# Fitting an antibody Fv to an Nlp-family regulator

The surface covered by this antibody Fv is built from short helices and their connecting loops, with hydrophobic side chains lying among charged ones. It belongs to an Nlp-family transcriptional regulator from Rhodospirillales.

Target: MALANQHPEDVKAAVRKTGITLTALGIRAGIPGATVRKCLYTPCPKGNRVVADYLGLDLFALWPEWYDRDGNRLSSRSRKTSAARSAGHRQKAAAA

Starting binder: VH: EVQLQQSGPELVKPGASVKVSCKASGYTFTNRPLYWVKQNHGESLEWIAYIDTFNGDTFYNQKFQGKATVTLDKSSSTAFMHLNSLTSEDSAVYYCARIHGALDFWGQGTLVTVSA VL: QAVVTQESALTTSPGETVTLTCRSSTGAALDSYGVNWVQEKPDHLFSGLIGVLNFRAPGVPARFSGSLTGDKAVLTITGAQTEDEAIYFCALEYERHLVFGGGTKLTVL

Predicted structure:
């Protein structure tokens, strides 16, 4: 059971398949396109929330190495511990 | 609580036009695009059009170019699809559907019947 | 523009695992598309099941899962229930275009 982040290129492709670029997504959200691109590789809560909201996924679904199930950012040690604990949980999907 | 409420069924004669509405509630209308979809005789589905509710950009399936026109009223959180010059081939159920990672919420459908 | 095919009908029983297939008719890989799965229940009650990156839409039971290998997308229902009797469509999304499969009628007896 793997609790790995989605690959940055897979996330980028998912956005592009909808017909917009990461830069366009940034413009729509009022943040720099560089921030949107950077957030695929390193934790950046503002950029991460923009991408996740656009794709209709929670932060944990995209980046379980960086966030817990409630969307709170993890520390390095906590990130490892949370990933191990999350192996026993189902992704919770809430009615929108 | 997300809902897409469509206008009621239409019974019309060949050559007429109809305007189907799709009113969104339970979310910010301008944050999520909509698709319009045709269901023929309760069977196959065909994409008609896409509209970006943020900026009004539209894309049409080439098959429906000239047949369908999609518009918005942001103030009422409502999208519209106008179908012109109706023939019996246009008799179908028409849906609006939201795209947000998935085609997660659909309207209840609007039956359009074109009878001679 | 890809054309996809689906099984026209499948029958299963409660508790069984069933797989529904959406295959490119051209043999082209489907990984360049956003593959979606949609459920139609009587009477024209549509809802989304699977979407981007094969994640379940919010509120969809965990028994539904999606996968994609080459020219084939698969919807798996692990432990089918009687309420899963429905018609299932795959839809390919690319740059605001959609291409639907023909739909699979799943009967749960």
């Amino acid at each position: 059971m793997a609790l790995a982040n989605q690959h940055p290129e897979d996330v980028k492709a998912a956005v592009r398949k909808t017909g917009i670029t990461l830069t366009a997504l940034g413009i729509r959200a009022g943040i720099p396109g560089a921030t949107v691109r950077k957030c695929l590789y390193t934790p950046c809560p503002k950029g991460n929330r923009v991408v996740a909201d656009y794709l209709g996924l929670d932060l944990f679904a995209l980046w379980p190495e960086w966030y817990d199930r409630d969307g709170n950012r993890l520390s390095s040690r906590s990130r490892k511990t949370s990933a191990a604990r999350s192996a026993g949980h189902r992704q919770k999907a809430a009615a929108a | 609580e997300v809902q897409l409420q469509q206008s009621g069924p239409e019974l019309v004669k060949p050559g007429a036009s109809v305007k189907v509405s799709c009113k969104a509630s339970g979310y910010t209308f301008t944050n999520r695009p909509l698709y319009w979809v045709k269901q023929n005789h309760g069977e196959s589905l065909e994409w008609i059009a896409y509209i970006d509710t943020f900026n009004g950009d539209t894309f049409y399936n080439q098959k429906f170019q000239g047949k369908a026109t999609v518009t918005l009223d942001k103030s009422s959180s409502t999208a519209f699809m106008h179908l012109n010059s109706l023939t019996s081939e246009d008799s179908a159920v028409y849906y609006c559907a939201r795209i947000h990672g998935a085609l997660d919420f659909w309207g209840q459908g609007t039956l359009v019947t074109v009878s001679a | 523009q890809a054309v996809v095919t689906q099984e026209s009908a499948l029958t299963t029983s409660p508790g069984e695992t069933v797989t529904l297939t959406c295959r490119s008719s051209t043999g082209a890989a489907l990984d360049s598309y956003g593959v979606n799965w949609v459920q139609e229940k009587p009477d024209h009650l549509f809802s989304g099941l699977i979407g981007v990156l094969n994640f379940r839409a919010p509120g969809v039971p965990a028994r539904f899962s999606g996968s994609l290998t080459g020219d084939k997308a698969v919807l798996t229902i692990t432990g089918a229930q009687t309420e899963d009797e429905a018609i299932y469509f795959c839809a390919l999304e690319y740059e605001r275009h959609l291409v639907f499969g023909g739909g699979t009628k799943l009967t749960v007896l």

Numbering is sequential along each chain. Binder residues are marked heavy or light, and the partners they contact are target residues. All structures are computed, and every verdict on binding is a prediction from a modelled interface score, with nothing measured.

Initially, the light chain covers the target's Q6 to G19 stretch and L55, L57 and A61, while the heavy chain meets R28, D53 and G56. Each candidate is compared with the reference, the best design so far.

## Candidate 1: light F55→Y

Light F55, in CDR-L2, rests against Q6, L57 and A61. With tyrosine here, the modelled interface deteriorates sharply, and no reliable pose emerges. The added hydroxyl may be costly to bury beside nonpolar partners.

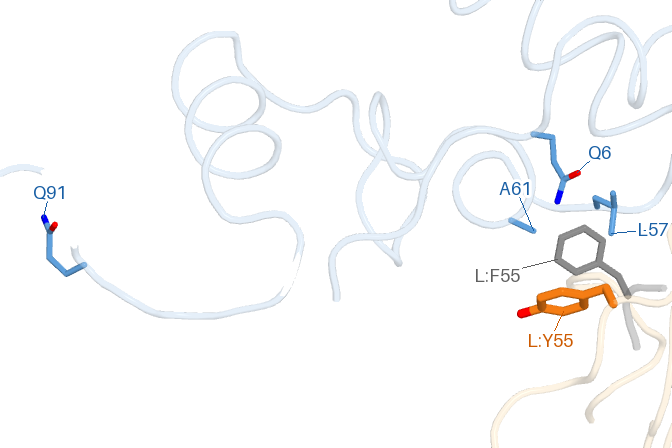
Light F55→Y near target Q6, L57, A61 and Q91, with the old side chain gray, the new one orange and target residues blue. Dashes in these pictures mark polar contacts in a single prediction; the text goes by what most predictions agree on, which may be fewer bonds.

## Candidate 2: heavy F54→M and N55→H

In CDR-H2, heavy F54 lies against R28, which heavy N55 only grazes. The score is essentially unchanged, so the reference stays. The pose shifts, methionine finds no stable partner, and histidine remains marginal. The ring's contact with R28 therefore seems dispensable.

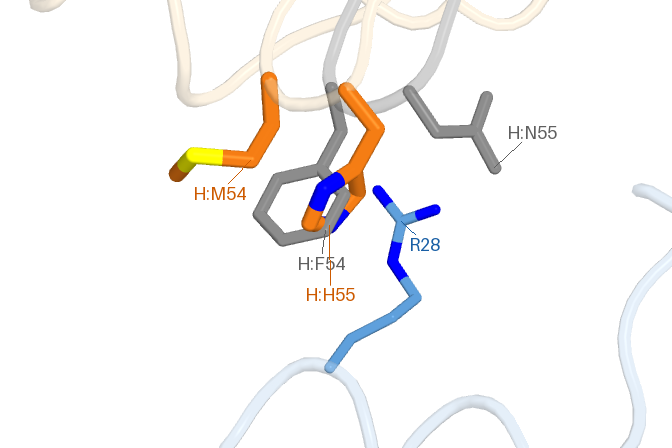
Heavy F54→M and N55→H beside target R28.

## Candidate 3: light Y33→P and V52→E

Light Y33 makes a backbone hydrogen bond with K17, and light V52 packs against L55 and L57. The pair is expected to hurt badly, and the pose becomes uncertain. Either substitution could be responsible: proline constrains the backbone and lacks an amide hydrogen, while glutamate brings charge to a leucine patch.

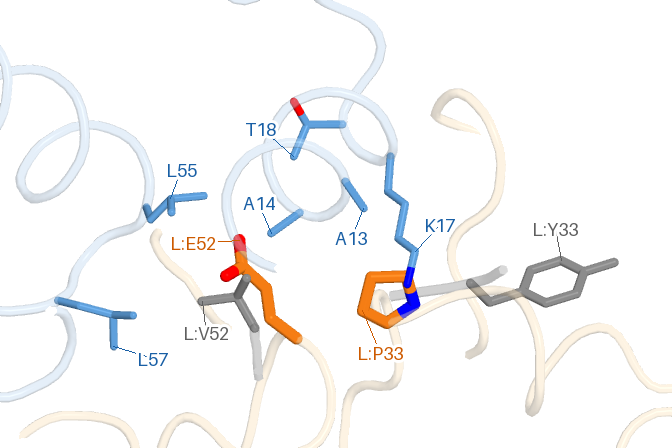
Light Y33→P and V52→E laid onto the earlier pose, with target A13, A14, K17, T18, L55 and L57.

## Candidate 4: heavy G101→L

Heavy G101, in CDR-H3, just brushes L55. Leucine is far inferior by the score and yields no dependable pose. A bulky hydrophobic group may be hard to accommodate at this point in the loop.

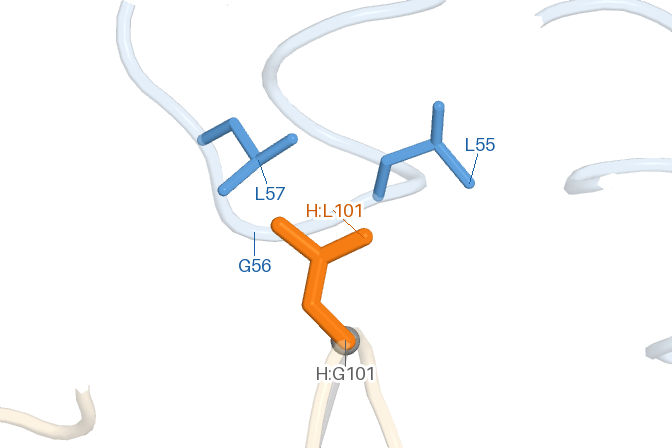
Heavy G101→L laid onto the earlier pose, near target L55, G56 and L57.

## Candidate 5: heavy F105→N and light L53→I

Heavy F105 has no lasting target contact, whereas light L53 lies on Q6, D10 and A14. The modelled interface deteriorates severely, leaving no trustworthy pose. Asparagine might remove support from CDR-H3, or isoleucine's branching might spoil the fit.

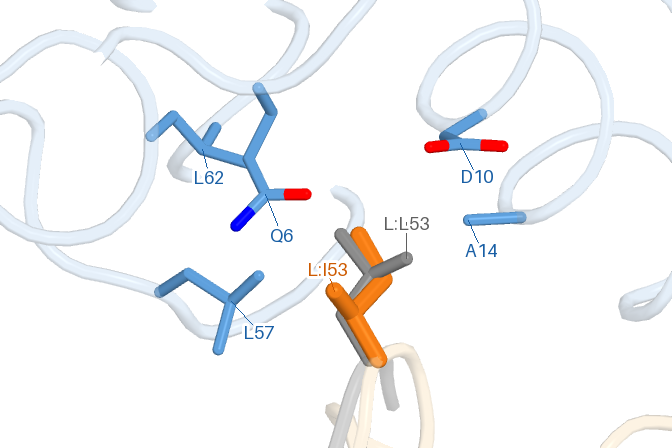
Light L53→I among target Q6, D10, A14, L57 and L62.

## Candidate 6: light L53→F and F55→W

These substitutions enlarge two CDR-L2 side chains: light L53, on Q6, D10 and A14, and light F55, on Q6, L57 and A61. The candidate is inferior by the score.

Phenylalanine additionally reaches V11, L57 and L62, but tryptophan lacks the Q6 contact. The pose shifts, and heavy R32 trades its D53 salt bridge for a backbone hydrogen bond. The two larger rings may be too much together.

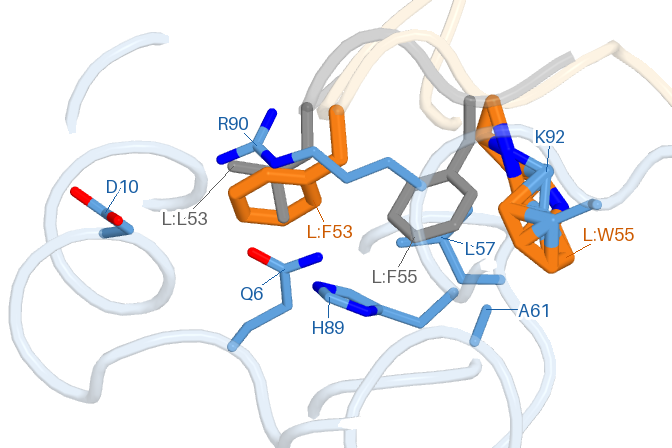
Light L53→F and F55→W with target Q6, D10, L57, A61, H89, R90 and K92.

## Candidate 7: light A57→L and Y94→D

Light A57 makes no consistent target contact, and light Y94, in CDR-L3, only skims K17. The modelled interface improves, and both substitutions enter the reference.

Neither new side chain gains a firm contact. In a shifted pose, light E93 meets T18 and light E95 meets G19, while light F55 leaves Q6. Negative charge near K17 may help, but the contacts do not settle the cause.

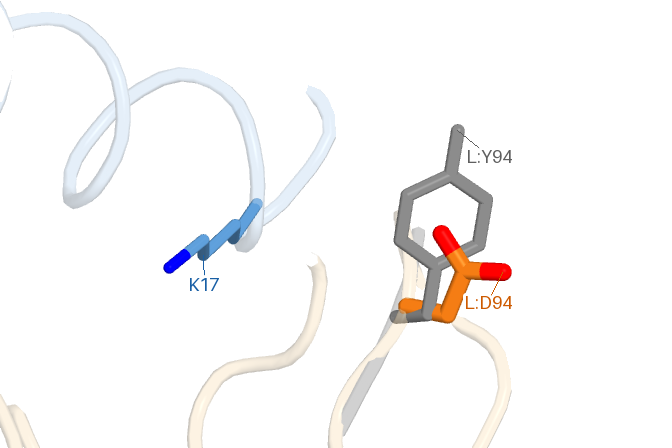
Light Y94→D beside target K17.

## Candidate 8: light Y33→M and L53→F

Light Y33 hydrogen-bonds to K17 through backbone, and light L53 covers Q6, D10 and A14. Together the substitutions are expected to help, and both are carried forward.

Methionine lies along D10, A13, A14 and K17, while phenylalanine extends its position's reach to V11 and L62. Heavy Y50 and I99 also engage T18, although light E93 leaves it and light V52 leaves L55. Broader coverage of the target helix probably explains the gain, with the credit shared. Since this phenylalanine also appeared in candidate 6, suspicion there leans toward tryptophan.

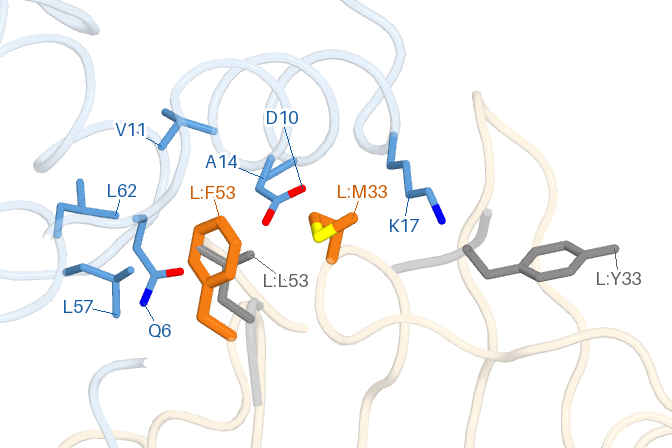
Light Y33→M and L53→F with target Q6, D10, V11, A14, K17, L57 and L62.

## Candidate 9: heavy Y50→R and D52→T

Heavy Y50 packs against T18 and hydrogen-bonds to its backbone, and heavy D52 forms a salt bridge with R28. By the score, this candidate is greatly inferior, with no credible pose. Removing an acid and adding arginine plausibly works against a surface bearing K17 and R28.

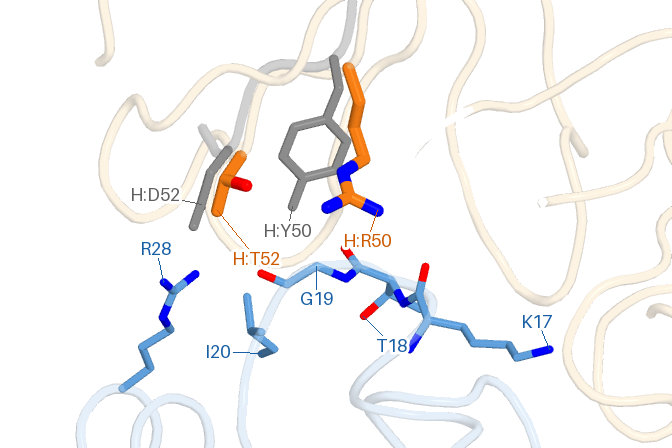
Heavy Y50→R and D52→T laid onto the earlier pose, with target K17, T18, G19, I20 and R28.

## Candidate 10: heavy R32→H and light F53→M

Heavy R32, in CDR-H1, now hydrogen-bonds to the D53 backbone, and light F53 spans Q6, D10, V11, A14 and L62. The modelled interface deteriorates markedly.

Histidine settles against Y54, methionine misses V11 and L62, and light D31 loses a salt bridge it has formed with K17. Reduced hydrophobic coverage is a likely cause, though histidine may contribute.

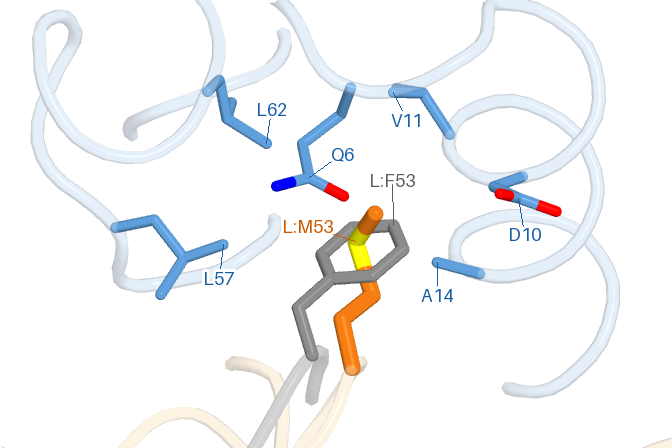
Light F53→M among target Q6, D10, V11, A14, L57 and L62.

## Candidate 11: heavy G101→N and light E95→T

Heavy G101 lightly touches Y54 and L55. Light E95 has a salt bridge with R16 and a backbone-to-backbone hydrogen bond with K17. The pair is expected to make little difference and is not kept.

Threonine preserves the K17 bond and hydrogen-bonds to the R16 backbone, perhaps offsetting the lost salt bridge. Asparagine stays at the margin of the interface, so heavy position 101 apparently need not be glycine.

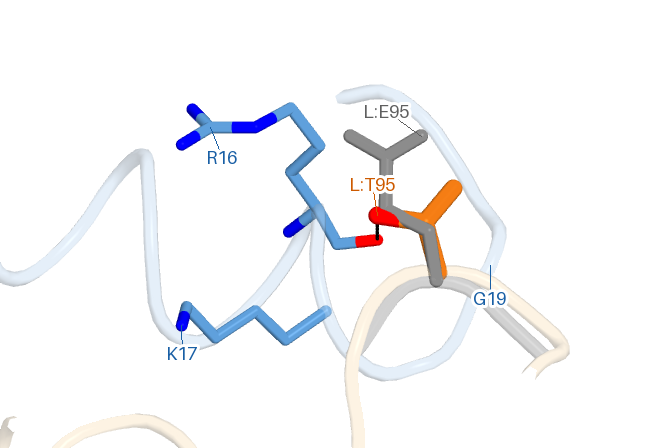
Light E95→T beside target R16, K17 and G19.

## Candidate 12: heavy D52→S and light D31→K

Both aspartates form salt bridges, heavy D52 with R28 and light D31 with K17. Replacing them is expected to hurt greatly, and the model finds no convincing pose. Serine cannot supply the charge and lysine would face another lysine, so lost charge complementarity is the natural inference.

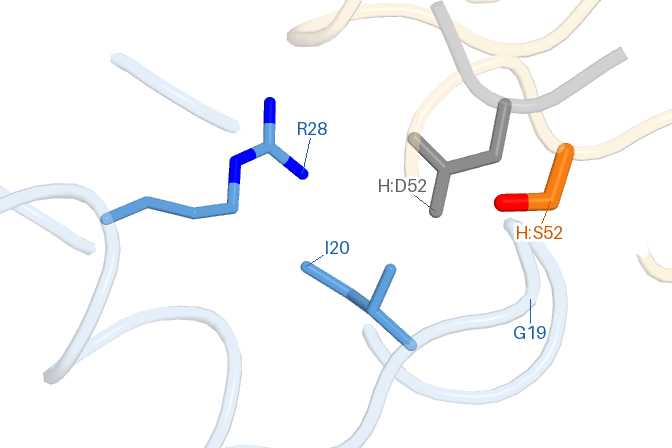
Heavy D52→S near target G19, I20 and R28.

## Candidate 13: heavy R32→Y

Heavy R32 offers a hydrogen bond to the backbone of D53. Tyrosine proves superior by the score and joins the reference.

The new ring packs against Y54, and this lone substitution suggests that aromatic packing is worth more here than arginine's bond. Histidine also reached Y54 in candidate 10, but its smaller ring came with the loss of light F53.

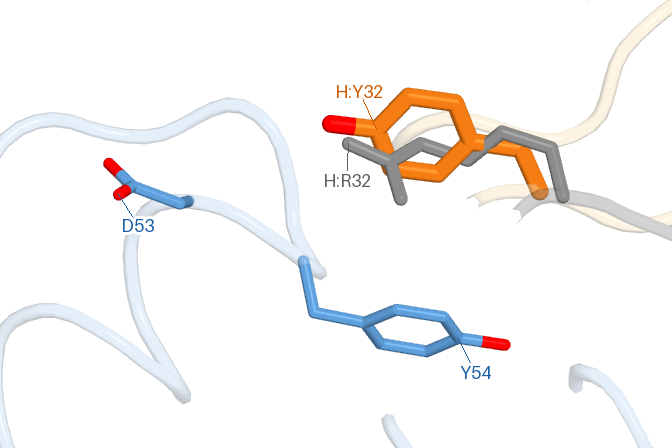
Heavy R32→Y beside target D53 and Y54.

## Candidate 14: light F53→M and F55→K

Light F53 covers Q6, D10, V11, A14 and L62, and light F55 covers L57 and A61. Without these rings, the modelled interface deteriorates steeply.

Methionine reaches V11 and L62 this time but misses A14, and lysine retains only L57. The salt bridge from light D31 to K17 also disappears. Flexible side chains, one charged, probably cover this patch less well than rings.

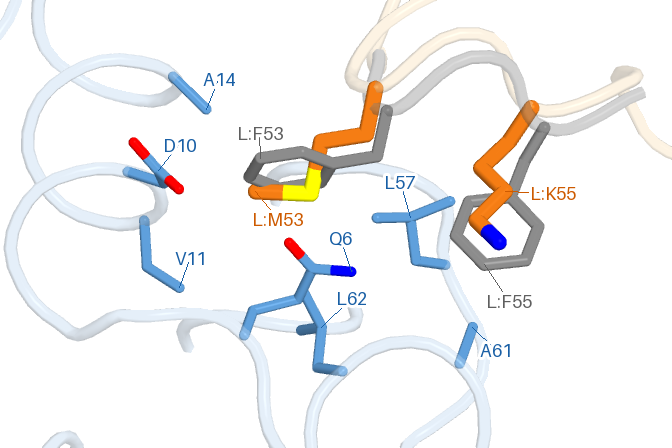
Light F53→M and F55→K with target Q6, D10, V11, A14, L57, A61 and L62.

## Candidate 15: heavy L103→N

Heavy L103, in CDR-H3, has no persistent target partner. The score holds about level, and the reference stands. Asparagine hydrogen-bonds to the Y54 backbone, but heavy H100 loses its bonds to the D53 and G56 backbones. Gains and losses appear to cancel.

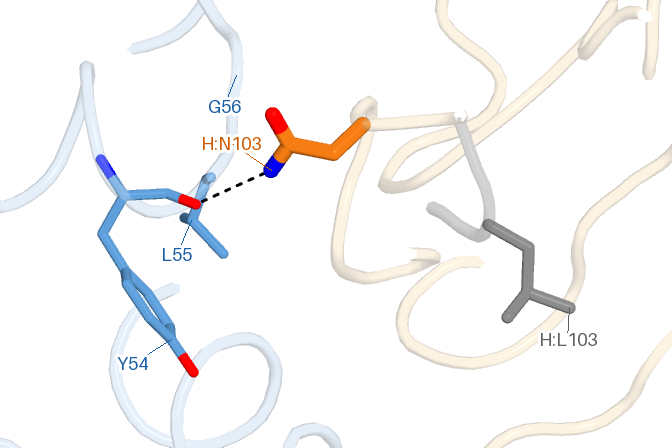
Heavy L103→N near target Y54, L55 and G56, with the old binder laid onto the new pose.

## Candidate 16: light F53→L and E95→D

Light F53 reaches from Q6, D10 and A14 to V11 and L62, while light E95 pairs with R16 and bonds to the K17 backbone. Shortening both leaves a candidate far inferior by the score.

Leucine gives up V11 and L62, and aspartate only brushes R16, K17 and G19. Both may lack the necessary reach, even though aspartate preserves the charge.

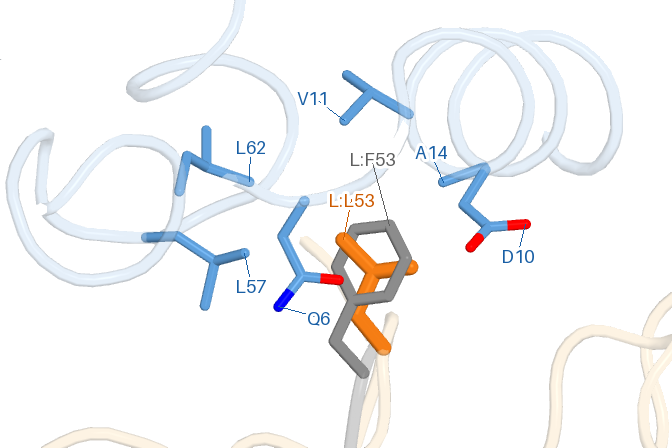
Light F53→L among target Q6, D10, V11, A14, L57 and L62.

## Candidate 17: heavy G101→F and light P58→A

Heavy G101 grazes Y54 and L55, and light P58 by now has no regular target contact. The substitutions are expected to hurt substantially, and no pose is well supported. Phenylalanine echoes the earlier leucine at heavy 101, although losing proline could also loosen the light chain.

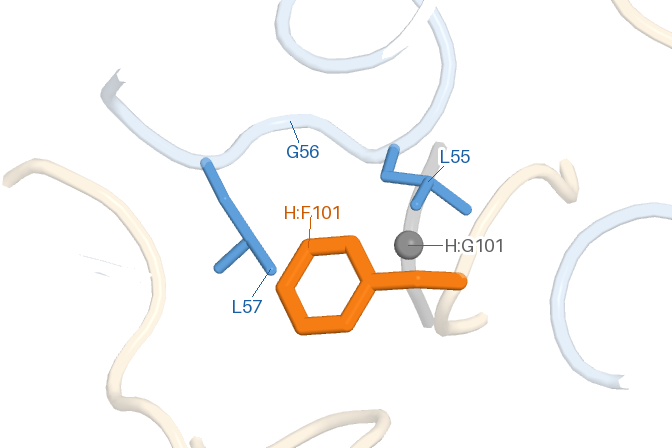
Heavy G101→F near target L55, G56 and L57.

## The resulting design

Candidate 13 is the best overall, combining heavy R32→Y with light Y33→M, L53→F, A57→L and Y94→D. Its interface is confidently modelled and far superior to the start by the score.

Final binder: VH: EVQLQQSGPELVKPGASVKVSCKASGYTFTNYPLYWVKQNHGESLEWIAYIDTFNGDTFYNQKFQGKATVTLDKSSSTAFMHLNSLTSEDSAVYYCARIHGALDFWGQGTLVTVSA VL: QAVVTQESALTTSPGETVTLTCRSSTGAALDSMGVNWVQEKPDHLFSGLIGVFNFRLPGVPARFSGSLTGDKAVLTITGAQTEDEAIYFCALEDERHLVFGGGTKLTVL

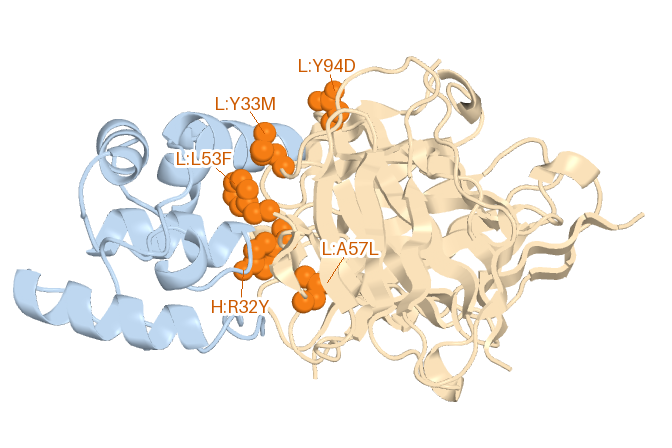
The whole final complex, with the target pale blue, the binder pale orange and side chains that differ from the start as orange spheres.

## What this target wants

The predictions favor broad nonpolar coverage from the light chain: phenylalanine at light 53 reaching V11, A14 and L62, phenylalanine at light 55 on L57 and A61, methionine at light 33 along the helix, and valine at light 52 against L57.

Around this patch, they favor acids at light 31 and heavy 52, facing K17 and R28. Light 95 suits glutamate facing R16, though threonine appears tolerated. On the heavy chain, Y32 packs on Y54, Y50 holds T18, and H100 bonds to the D53 and G56 backbones.

The predictions discourage tyrosine at light 55, bulky hydrophobic residues at heavy 101, smaller replacements for light F53, and added positive charge near K17. Most substitutions came in pairs, so the firmest individual lessons are to place tyrosine at heavy 32, keep phenylalanine over tyrosine at light 55, and avoid leucine at heavy 101.